Mutations in a minibinder directed at an ADF-H domain

The target is an ADF-H domain-containing protein from Percomorphaceae.

Target sequence: MASGVQVHDDVKTIMDEMKVVKADSDQNERIRLVVLEIKDGFIVIEKVLREKDLANQDVFKQFLSLLEPSRCCYILYDCHFETKESSRKEELVFVMWAPETGHIKEKMRYASSKDSLKKILTGIKHELQMNDLSDYGTRQSFGERMGKGVVRLEGVDLA

Starting binder sequence: SSPDEEDLFEFLLEFIRNFRRNARAAGLGQDPEGQALVLAELRPALVRKMYAIIGVVFSDRDPDELFQRIYRRLEPYL

The two are predicted to dock like this:
């Protein structure tokens, strides 16, 4: 029986949309970033950023801008990168942002609610915890976390 | 500063109480058999939450040692 923070039904719908990208769908409607928060006992969608919302901006910098120092959140990130062997890789990343400067009770709430969310997070290739920007907060470090041989992240060279 | 162990205990105690409240609202835990079923779900859920919090918020501590100290305090409330 559900005993803690529950996942709002809209979150599953968004996850399903992110996992399945149809060849004939409008690429401008592709979801690139989703921010989830805990509100009134539910994990809910706070923000959805699609290709059209990002308008040729650097998606990785947009991702970093979502990491506020005073609050926790979860982020779903359709991360696009390149290796020497593959010119396009697109993998879903789940990030728990629990900043060192955040309130301890909020950090505990997000840390302990992650399991409820993970039950519906199928198709995630990478799960990251970030407590400040020293945790994967550079293109180099984030790209290296995606895998060996990554040379470009979101269209920009790692070096 | 490092997180307070008392905050951890109180957070988890509230989790236990909410778990049992939700189970009761769903018609569970009214008799000894039902209470055993609730506990069989609660205990693993508690253990998972404890390690999840410790790994994020108390990452500078020995996780098993902190788990055992806090779990012992929580056990009478299970």
């Amino acid at each position: 029986m559900a005993s803690g923070v529950q996942v709002h039904d809209d979150v599953k719908t968004i996850m399903d949309e992110m996992k399945v990208v149809k060849a004939d769908s409008d690429q401008n409607e592709r979801i690139r970033l989703v921010v989830l928060e805990i509100k009134d006992g539910f994990i809910v969608i706070e923000k959805v950023l699609r290709e059209k919302d990002l308008a040729n901006q650097d998606v990785f910098k947009q991702f970093l801008s979502l990491l506020e120092p005073s609050r926790c959140c979860y982020i779903l990130y359709d991360c696009h990168f390149e290796t020497k062997e593959s010119s396009r890789k697109e993998e879903l990343v789940f990030v728990m942002w629990a900043p060192e400067t955040g309130h301890i009770k909020e950090k505990m709430r997000y840390a302990s609610s992650k399991d409820s969310l993970k039950k519906i997070l199928t198709g995630i290739k990478h799960e990251l915890q970030m407590n400040d920007l020293s945790d994967y907060g550079t293109r180099q470090s984030f790209g290296e976390r995606m895998g060996k041989g990554v040379v470009r992240l979101e269209g920009v060279d790692l070096a | 500063s490092s997180p307070d162990e008392e905050d951890l205990f109180e957070f988890l105690l509230e989790f236990i109480r909410n778990f049992r409240r939700n189970a009761r609202a769903a018609g569970l835990g009214q008799d000894p058999e039902g209470q055993a079923l609730v506990l069989a779900e609660l205990r693993p859920a508690l253990v998972r939450k404890m390690y999840a919090i410790i790994g994020v918020v108390f990452s500078d501590r020995d996780p098993d040692e902190l788990f055992q100290r806090i779990y012992r305090r929580l056990e009478p409330y299970l």

All structures and outcomes described here are computational predictions, assessed at the binding interface, and none is measured.

Round 1 mutates binder Asp7 to Trp, in the first helix. If the binder takes on this mutation, its engagement with the target is predicted to be impaired. Asp7 only grazes target Ile104, Lys105 and Met108, and with tryptophan in its place the binder cannot be positioned reliably on the target. The large indole ring may find too little room so close to the target helix, although there are no dependable new contacts to confirm this. The starting design remains the parent.

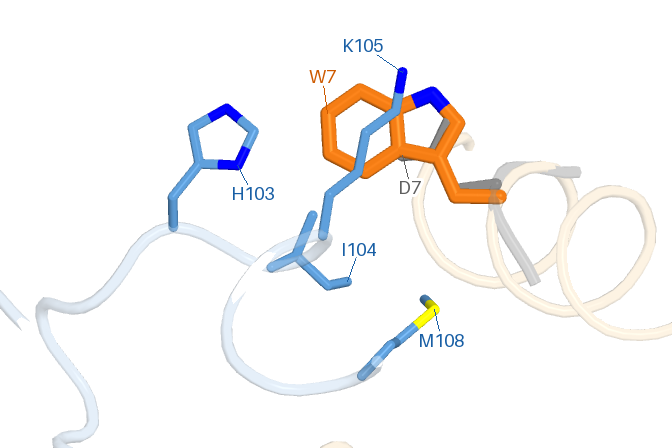
Binder Asp7 to Trp, with the old side chain in gray, the new one in orange, and target His103, Ile104, Lys105 and Met108 in blue. Throughout, dashed lines are the polar contacts of just the one model drawn; the text goes by what most predictions agree on, which may be fewer bonds.

Round 2 changes binder Phe19 to Ile, further along the first helix. With this mutation included, the binder is expected to track the parent closely. Both side chains rest against target Ser3, in the loop at the target's N-terminus. A branched aliphatic group appears to serve this contact about as well as an aromatic ring. The parent keeps Phe19.

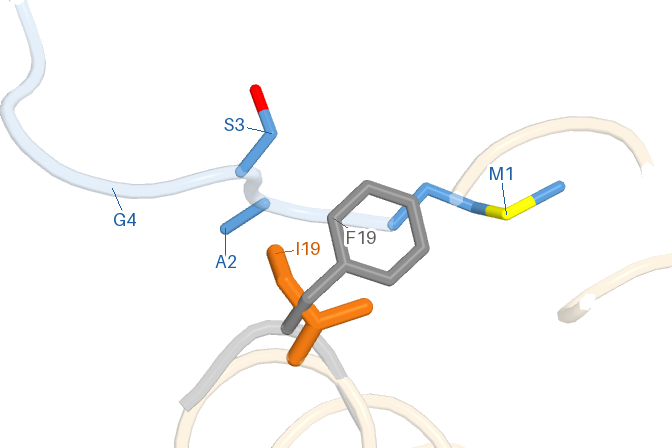
Binder Phe19 to Ile, beside target Met1, Ala2, Ser3 and Gly4.

Round 3 mutates binder Asn22 to Arg, also in the first helix. Taken on its own, the mutation appears to favor binding in the model. Asn22 forms a hydrogen bond to the backbone of target Ala2, whereas Arg22 gives up that bond and makes only marginal contact with target Ser3. A short neutral amide has become a long, positively charged side chain, but the contacts do not explain why this helps. Arg22 is carried forward in the new parent.

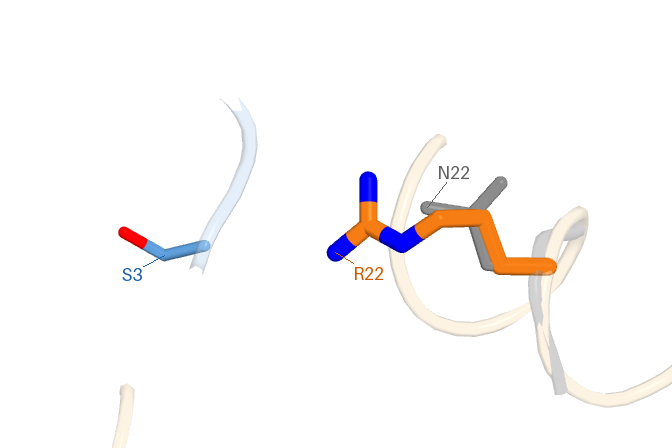
Binder Asn22 to Arg near target Ser3, with the old binder superimposed on the new pose.

Round 4 replaces binder Ala36 with Asp, in the second helix. Predicted affinity is retained from the parent. Neither residue has a persistent contact with the target, so the added carboxylate probably has nothing there to pair with or disturb. The mutation is not kept.

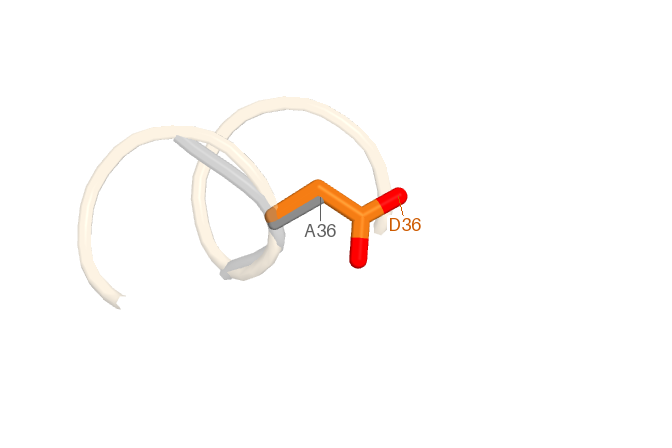
Binder Ala36 to Asp, with the old binder superimposed on the new pose and no target residue near enough to be drawn.

Round 5 combines binder Phe11 to Met, in the first helix, with Ser59 to Asp, in the loop after the second helix. If the binder takes on both, its predicted engagement with the target is impaired. Met11 lies against target Met108 and Arg109, as Phe11 does. Asp59 brushes target Asn131, where Ser59 has no lasting contact, and binder Asp7 gains a contact with target Lys105. A flexible methionine may cover the target helix less well than a flat ring, or the new acid may be unwelcome near the target's own acidic residues. The pair does not separate these possibilities, and neither mutation is retained.

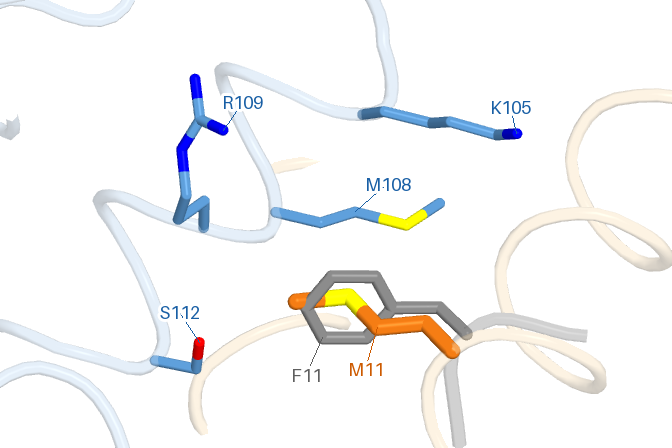
Binder Phe11 to Met, with target Lys105, Met108, Arg109 and Ser112.

Round 6 pairs binder Phe11 to Tyr with Gly55 to Thr, in the second helix. As long as both are included, the binder is expected to underperform the parent. Tyr11 preserves the contacts with target Met108 and Arg109 and extends to target Ser112, with which it forms a hydrogen bond. Thr55, like Gly55, only skims target Gln129. An added hydrogen bond need not be a net gain, since a hydroxyl must shed water to enter an interface. Alternatively, the branched threonine may fit poorly at this point in the helix. The loss cannot be assigned to either mutation, and the parent stands.

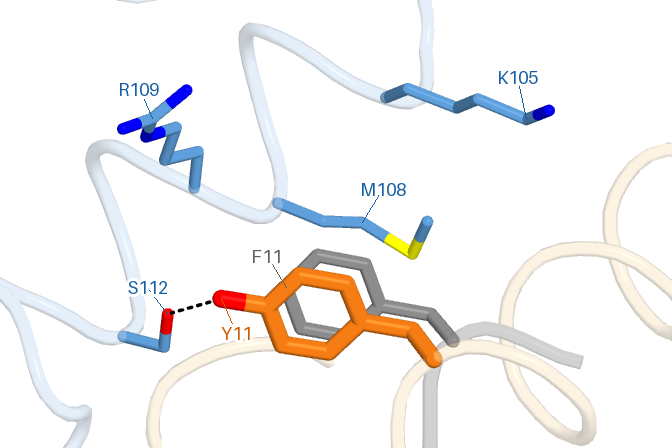
Binder Phe11 to Tyr, with target Lys105, Met108, Arg109 and Ser112.

Round 7 changes binder Pro44 to Arg, in the second helix. By itself, the mutation appears neutral for predicted binding. Neither residue engages the target in a sustained way. Arginine generally suits a helix better than proline does, but any such benefit does not register at the interface, and Pro44 stays.

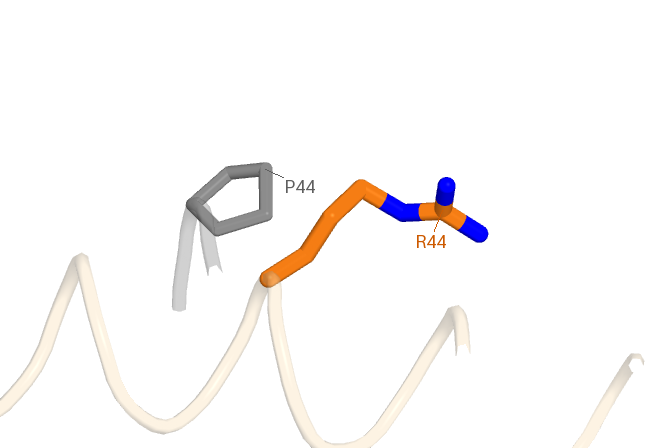
Binder Pro44 to Arg, with no target residue close enough to be shown.

Round 8 mutates binder Phe58 to Ser, in the loop following the second helix. Predicted affinity is greatly diminished relative to the parent. Phe58 makes only glancing contact with target Ile104, yet the serine variant has no reliable placement on the target. So slight a contact does not account for so large a loss. One possibility is that the ring supports the binder's own hydrophobic core and holds neighboring interface residues in place, which a small polar side chain could not do. The parent keeps Phe58.

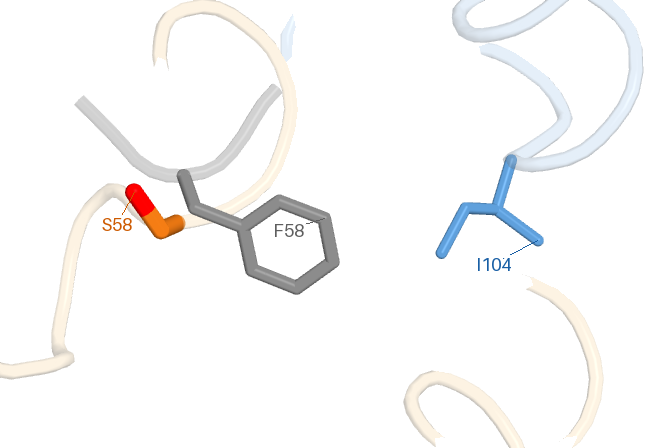
Binder Phe58 to Ser, beside target Ile104.

Round 9 changes the adjacent loop residue, binder Ser59, to Arg. If the binder takes on this mutation, its engagement with the target is predicted to be enhanced. Serine has no steady partner on the target, whereas arginine lies along target Asn131, hydrogen bonds to it and forms a salt bridge with target Asp135. Its length and positive charge appear to let it use a polar, acidic patch beyond the reach of serine. This reading is also compatible with the loss seen in the pair containing Asp59. Arg59 joins Arg22 in the parent.

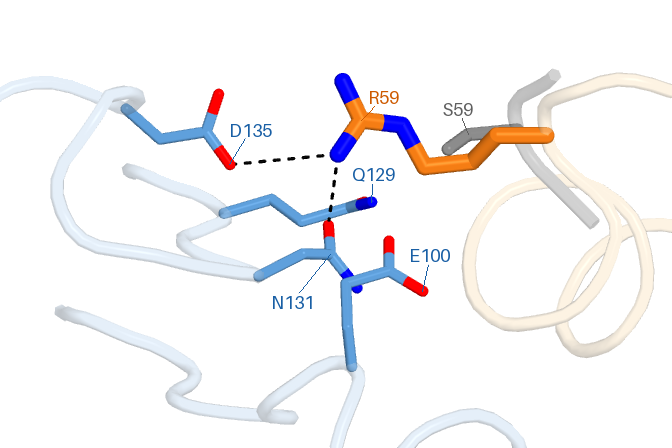
Binder Ser59 to Arg, with target Glu100, Gln129, Asn131 and Asp135.

Round 10 mutates binder Asp7 to Ala. As long as this mutation is included, the binder is predicted to outbind the parent. In this parent Asp7 sits against target Ile104, and Ala7 maintains that contact. A methyl group is plausibly a better neighbor for isoleucine than a carboxylate, which prefers to stay hydrated, and alanine also favors helix formation. Together with the tryptophan result, this suggests a preference for a small nonpolar residue. Ala7 is carried forward.

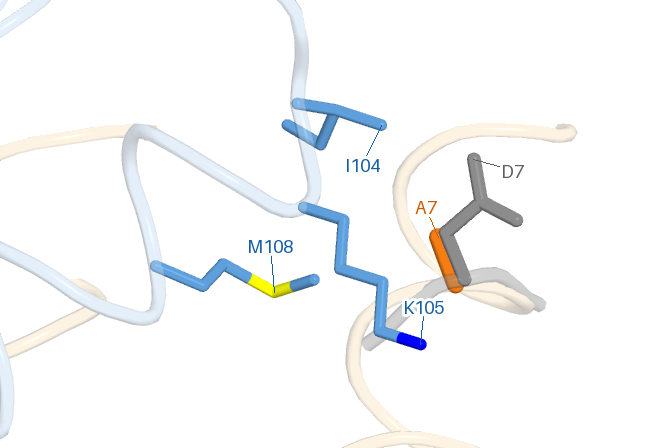
Binder Asp7 to Ala, with target Ile104, Lys105 and Met108.

Round 11 combines binder Ala7 to Phe with Ile53 to Val, in the second helix. Taken together, they appear to strongly disfavor binding in the model. Phe7 keeps the contact with target Ile104 and adds target Lys105, while Val53 meets target Met108 and Ser112, as Ile53 does. Elsewhere, binder Phe11 gains contact with target Ser112, and binder Phe58 with target Met108. These additions do not imply a better fit. A ring at position 7 may crowd the interface, as suggested for tryptophan, and the shorter valine may fill its space less completely. Their separate effects are unknown, and both are discarded.

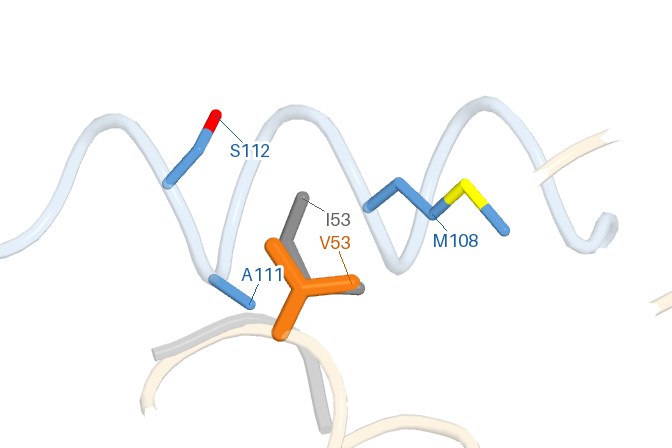
Binder Ile53 to Val, with target Met108, Ala111 and Ser112.

Round 12 makes two mutations in the binder's first helix, Leu8 to Phe and Phe15 to Val. Predicted affinity improves over the parent. Phe8 takes over the contact that leucine makes with target Met108, and Val15 loses the faint contact that Phe15 has with target Ser3. Binder Val56 also comes away from target Met96 and Gln129, and binder Val57 from target Met108. Aromatic rings often interact well with methionine, so Phe8 may outweigh these losses, but the smaller residue at position 15 could also let the helices settle differently. Neither mutation can be credited alone, and both enter the parent.

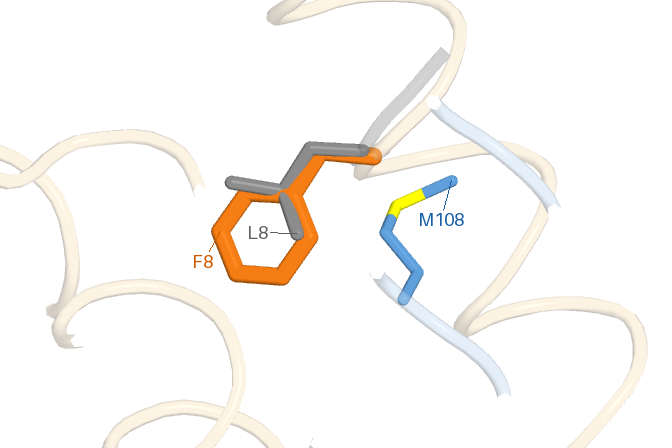
Binder Leu8 to Phe, beside target Met108.

Round 13 changes binder Gln68 to Ala, in the third helix. If the binder takes on this mutation, its modelled engagement with the target is preserved. The position has no regular contact with the target before or after, which is consistent with the amide contributing little to the interface. Gln68 remains.

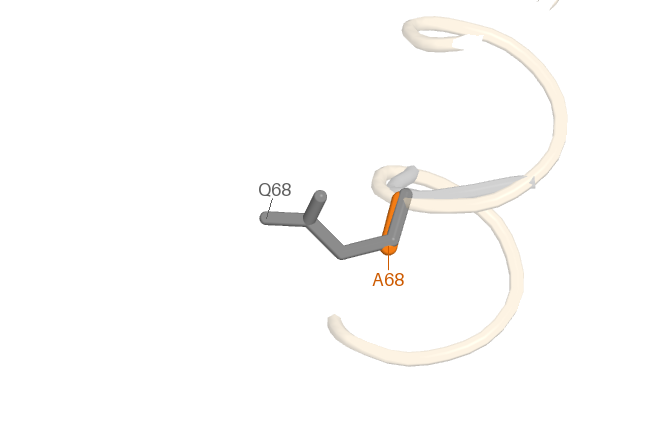
Binder Gln68 to Ala, with no target residue near enough to appear.

Round 14 mutates binder Ala23 to Asp, in the first helix. With this mutation in place, the binder is expected to stay level with the parent. Ala23 touches target Met1, whereas Asp23 has no stable target contact, and binder Phe19 also loses its contact with Met1. A charged group is an unlikely partner for the methionine side chain, but these contacts at the very end of the target chain seem to count for little. The parent keeps Ala23.

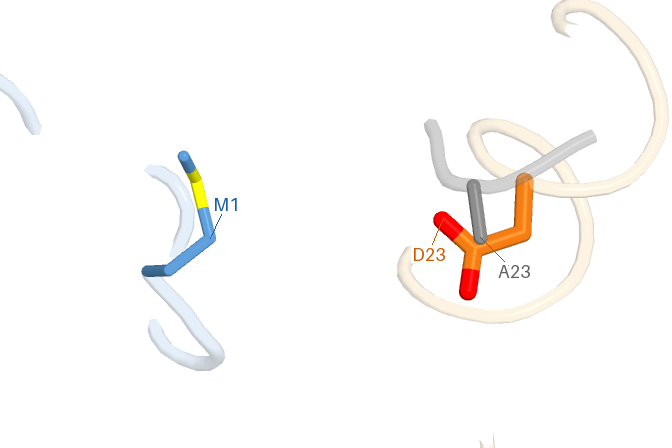
Binder Ala23 to Asp, near target Met1.

Round 15 tests binder Phe19 to Ile again, now in a parent that has changed at several positions. On its own, the mutation again appears neutral for predicted binding. Phe19 now lies against target Met1, while Ile19 meets target Ser3 instead. The same outcome in two backgrounds suggests that the target's N-terminal loop accommodates either hydrophobic shape. Phe19 is retained.

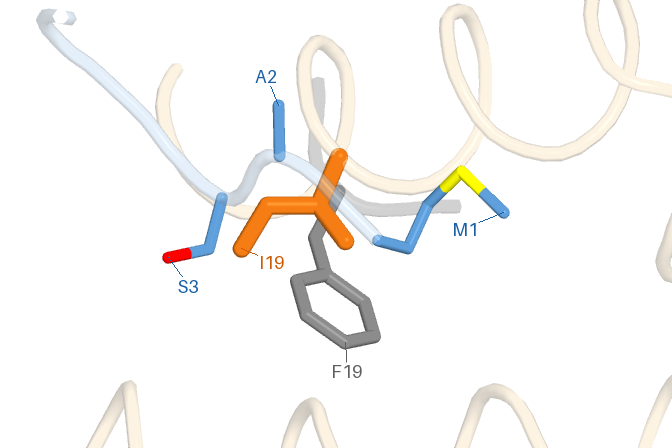
Binder Phe19 to Ile, with target Met1, Ala2 and Ser3.

Round 16 changes binder Val57 to Met, at the end of the second helix. Predicted affinity is diminished versus the parent. Val57 fits against target Ile104 and Lys107, and methionine keeps both contacts while reaching target Met108. However, binder Ala7 loses its contact with target Ile104, and binder Arg59 loses the salt bridge that it makes with target Glu100 in this parent. The longer side chain may shift the binder enough to loosen these other contacts. Val57 stays.

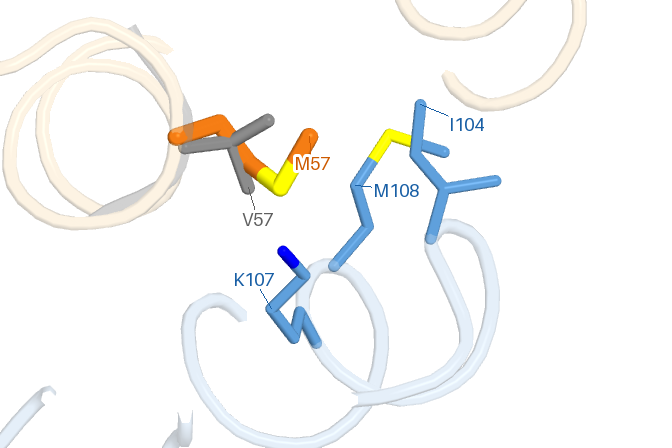
Binder Val57 to Met, with target Ile104, Lys107 and Met108.

The best design overall is the parent established in round 12, which is predicted to bind far better than the starting design and has a confidently modelled interface. It carries Asp7 to Ala, Leu8 to Phe, Phe15 to Val, Asn22 to Arg and Ser59 to Arg.

Its sequence is: SSPDEEAFFEFLLEVIRNFRRRARAAGLGQDPEGQALVLAELRPALVRKMYAIIGVVFRDRDPDELFQRIYRRLEPYL

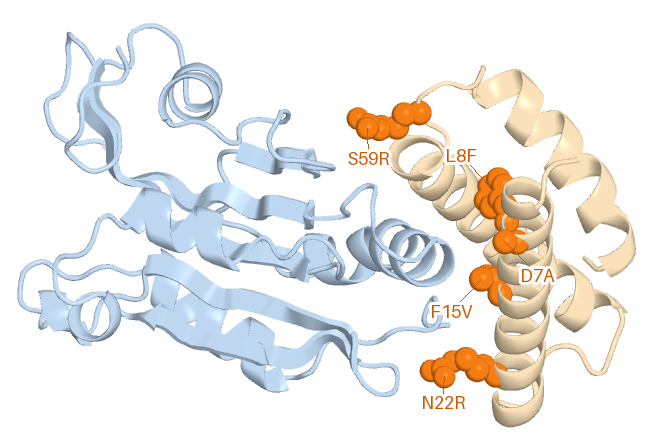
The whole final complex, with the target in pale blue, the binder in pale orange and the side chains that differ from the start as orange spheres.

The predictions favor a binder that covers the target helix from Ile104 to Ser112 with closely fitted nonpolar side chains. On the binder's first helix, this means a small residue such as Ala7 against target Ile104, with Phe8 and Phe11 around target Met108 and Phe11 also spanning target Lys105 and Arg109. The support for Phe8 comes only from its pairing with Val15. On the second helix, binder Ile53 meets target Met108 and Ser112, binder Val56 meets target Ala111, and the compact binder Val57 meets target Ile104 and Lys107.

Polar contacts border this patch. Binder Lys49 hydrogen bonds to the backbone of target Ser112, and the backbone of binder Gly55 to target Gln129. At binder position 59 the predictions favor a long, positive side chain that can reach target Asn131 and a nearby acid, Glu100 or Asp135. They also favor binder Arg22 and Phe58, for reasons their direct contacts leave unclear. The changes at binder positions 19 and 23, facing the target's N-terminus, and at 36, 44 and 68, away from the interface, make little difference. The predictions disfavor tryptophan at binder position 7, methionine at 57 and especially serine at 58. They also argue against Met11 with Asp59, Tyr11 with Thr55 and, strongly, Phe7 with Val53, even though each of these pairs adds contacts with the target.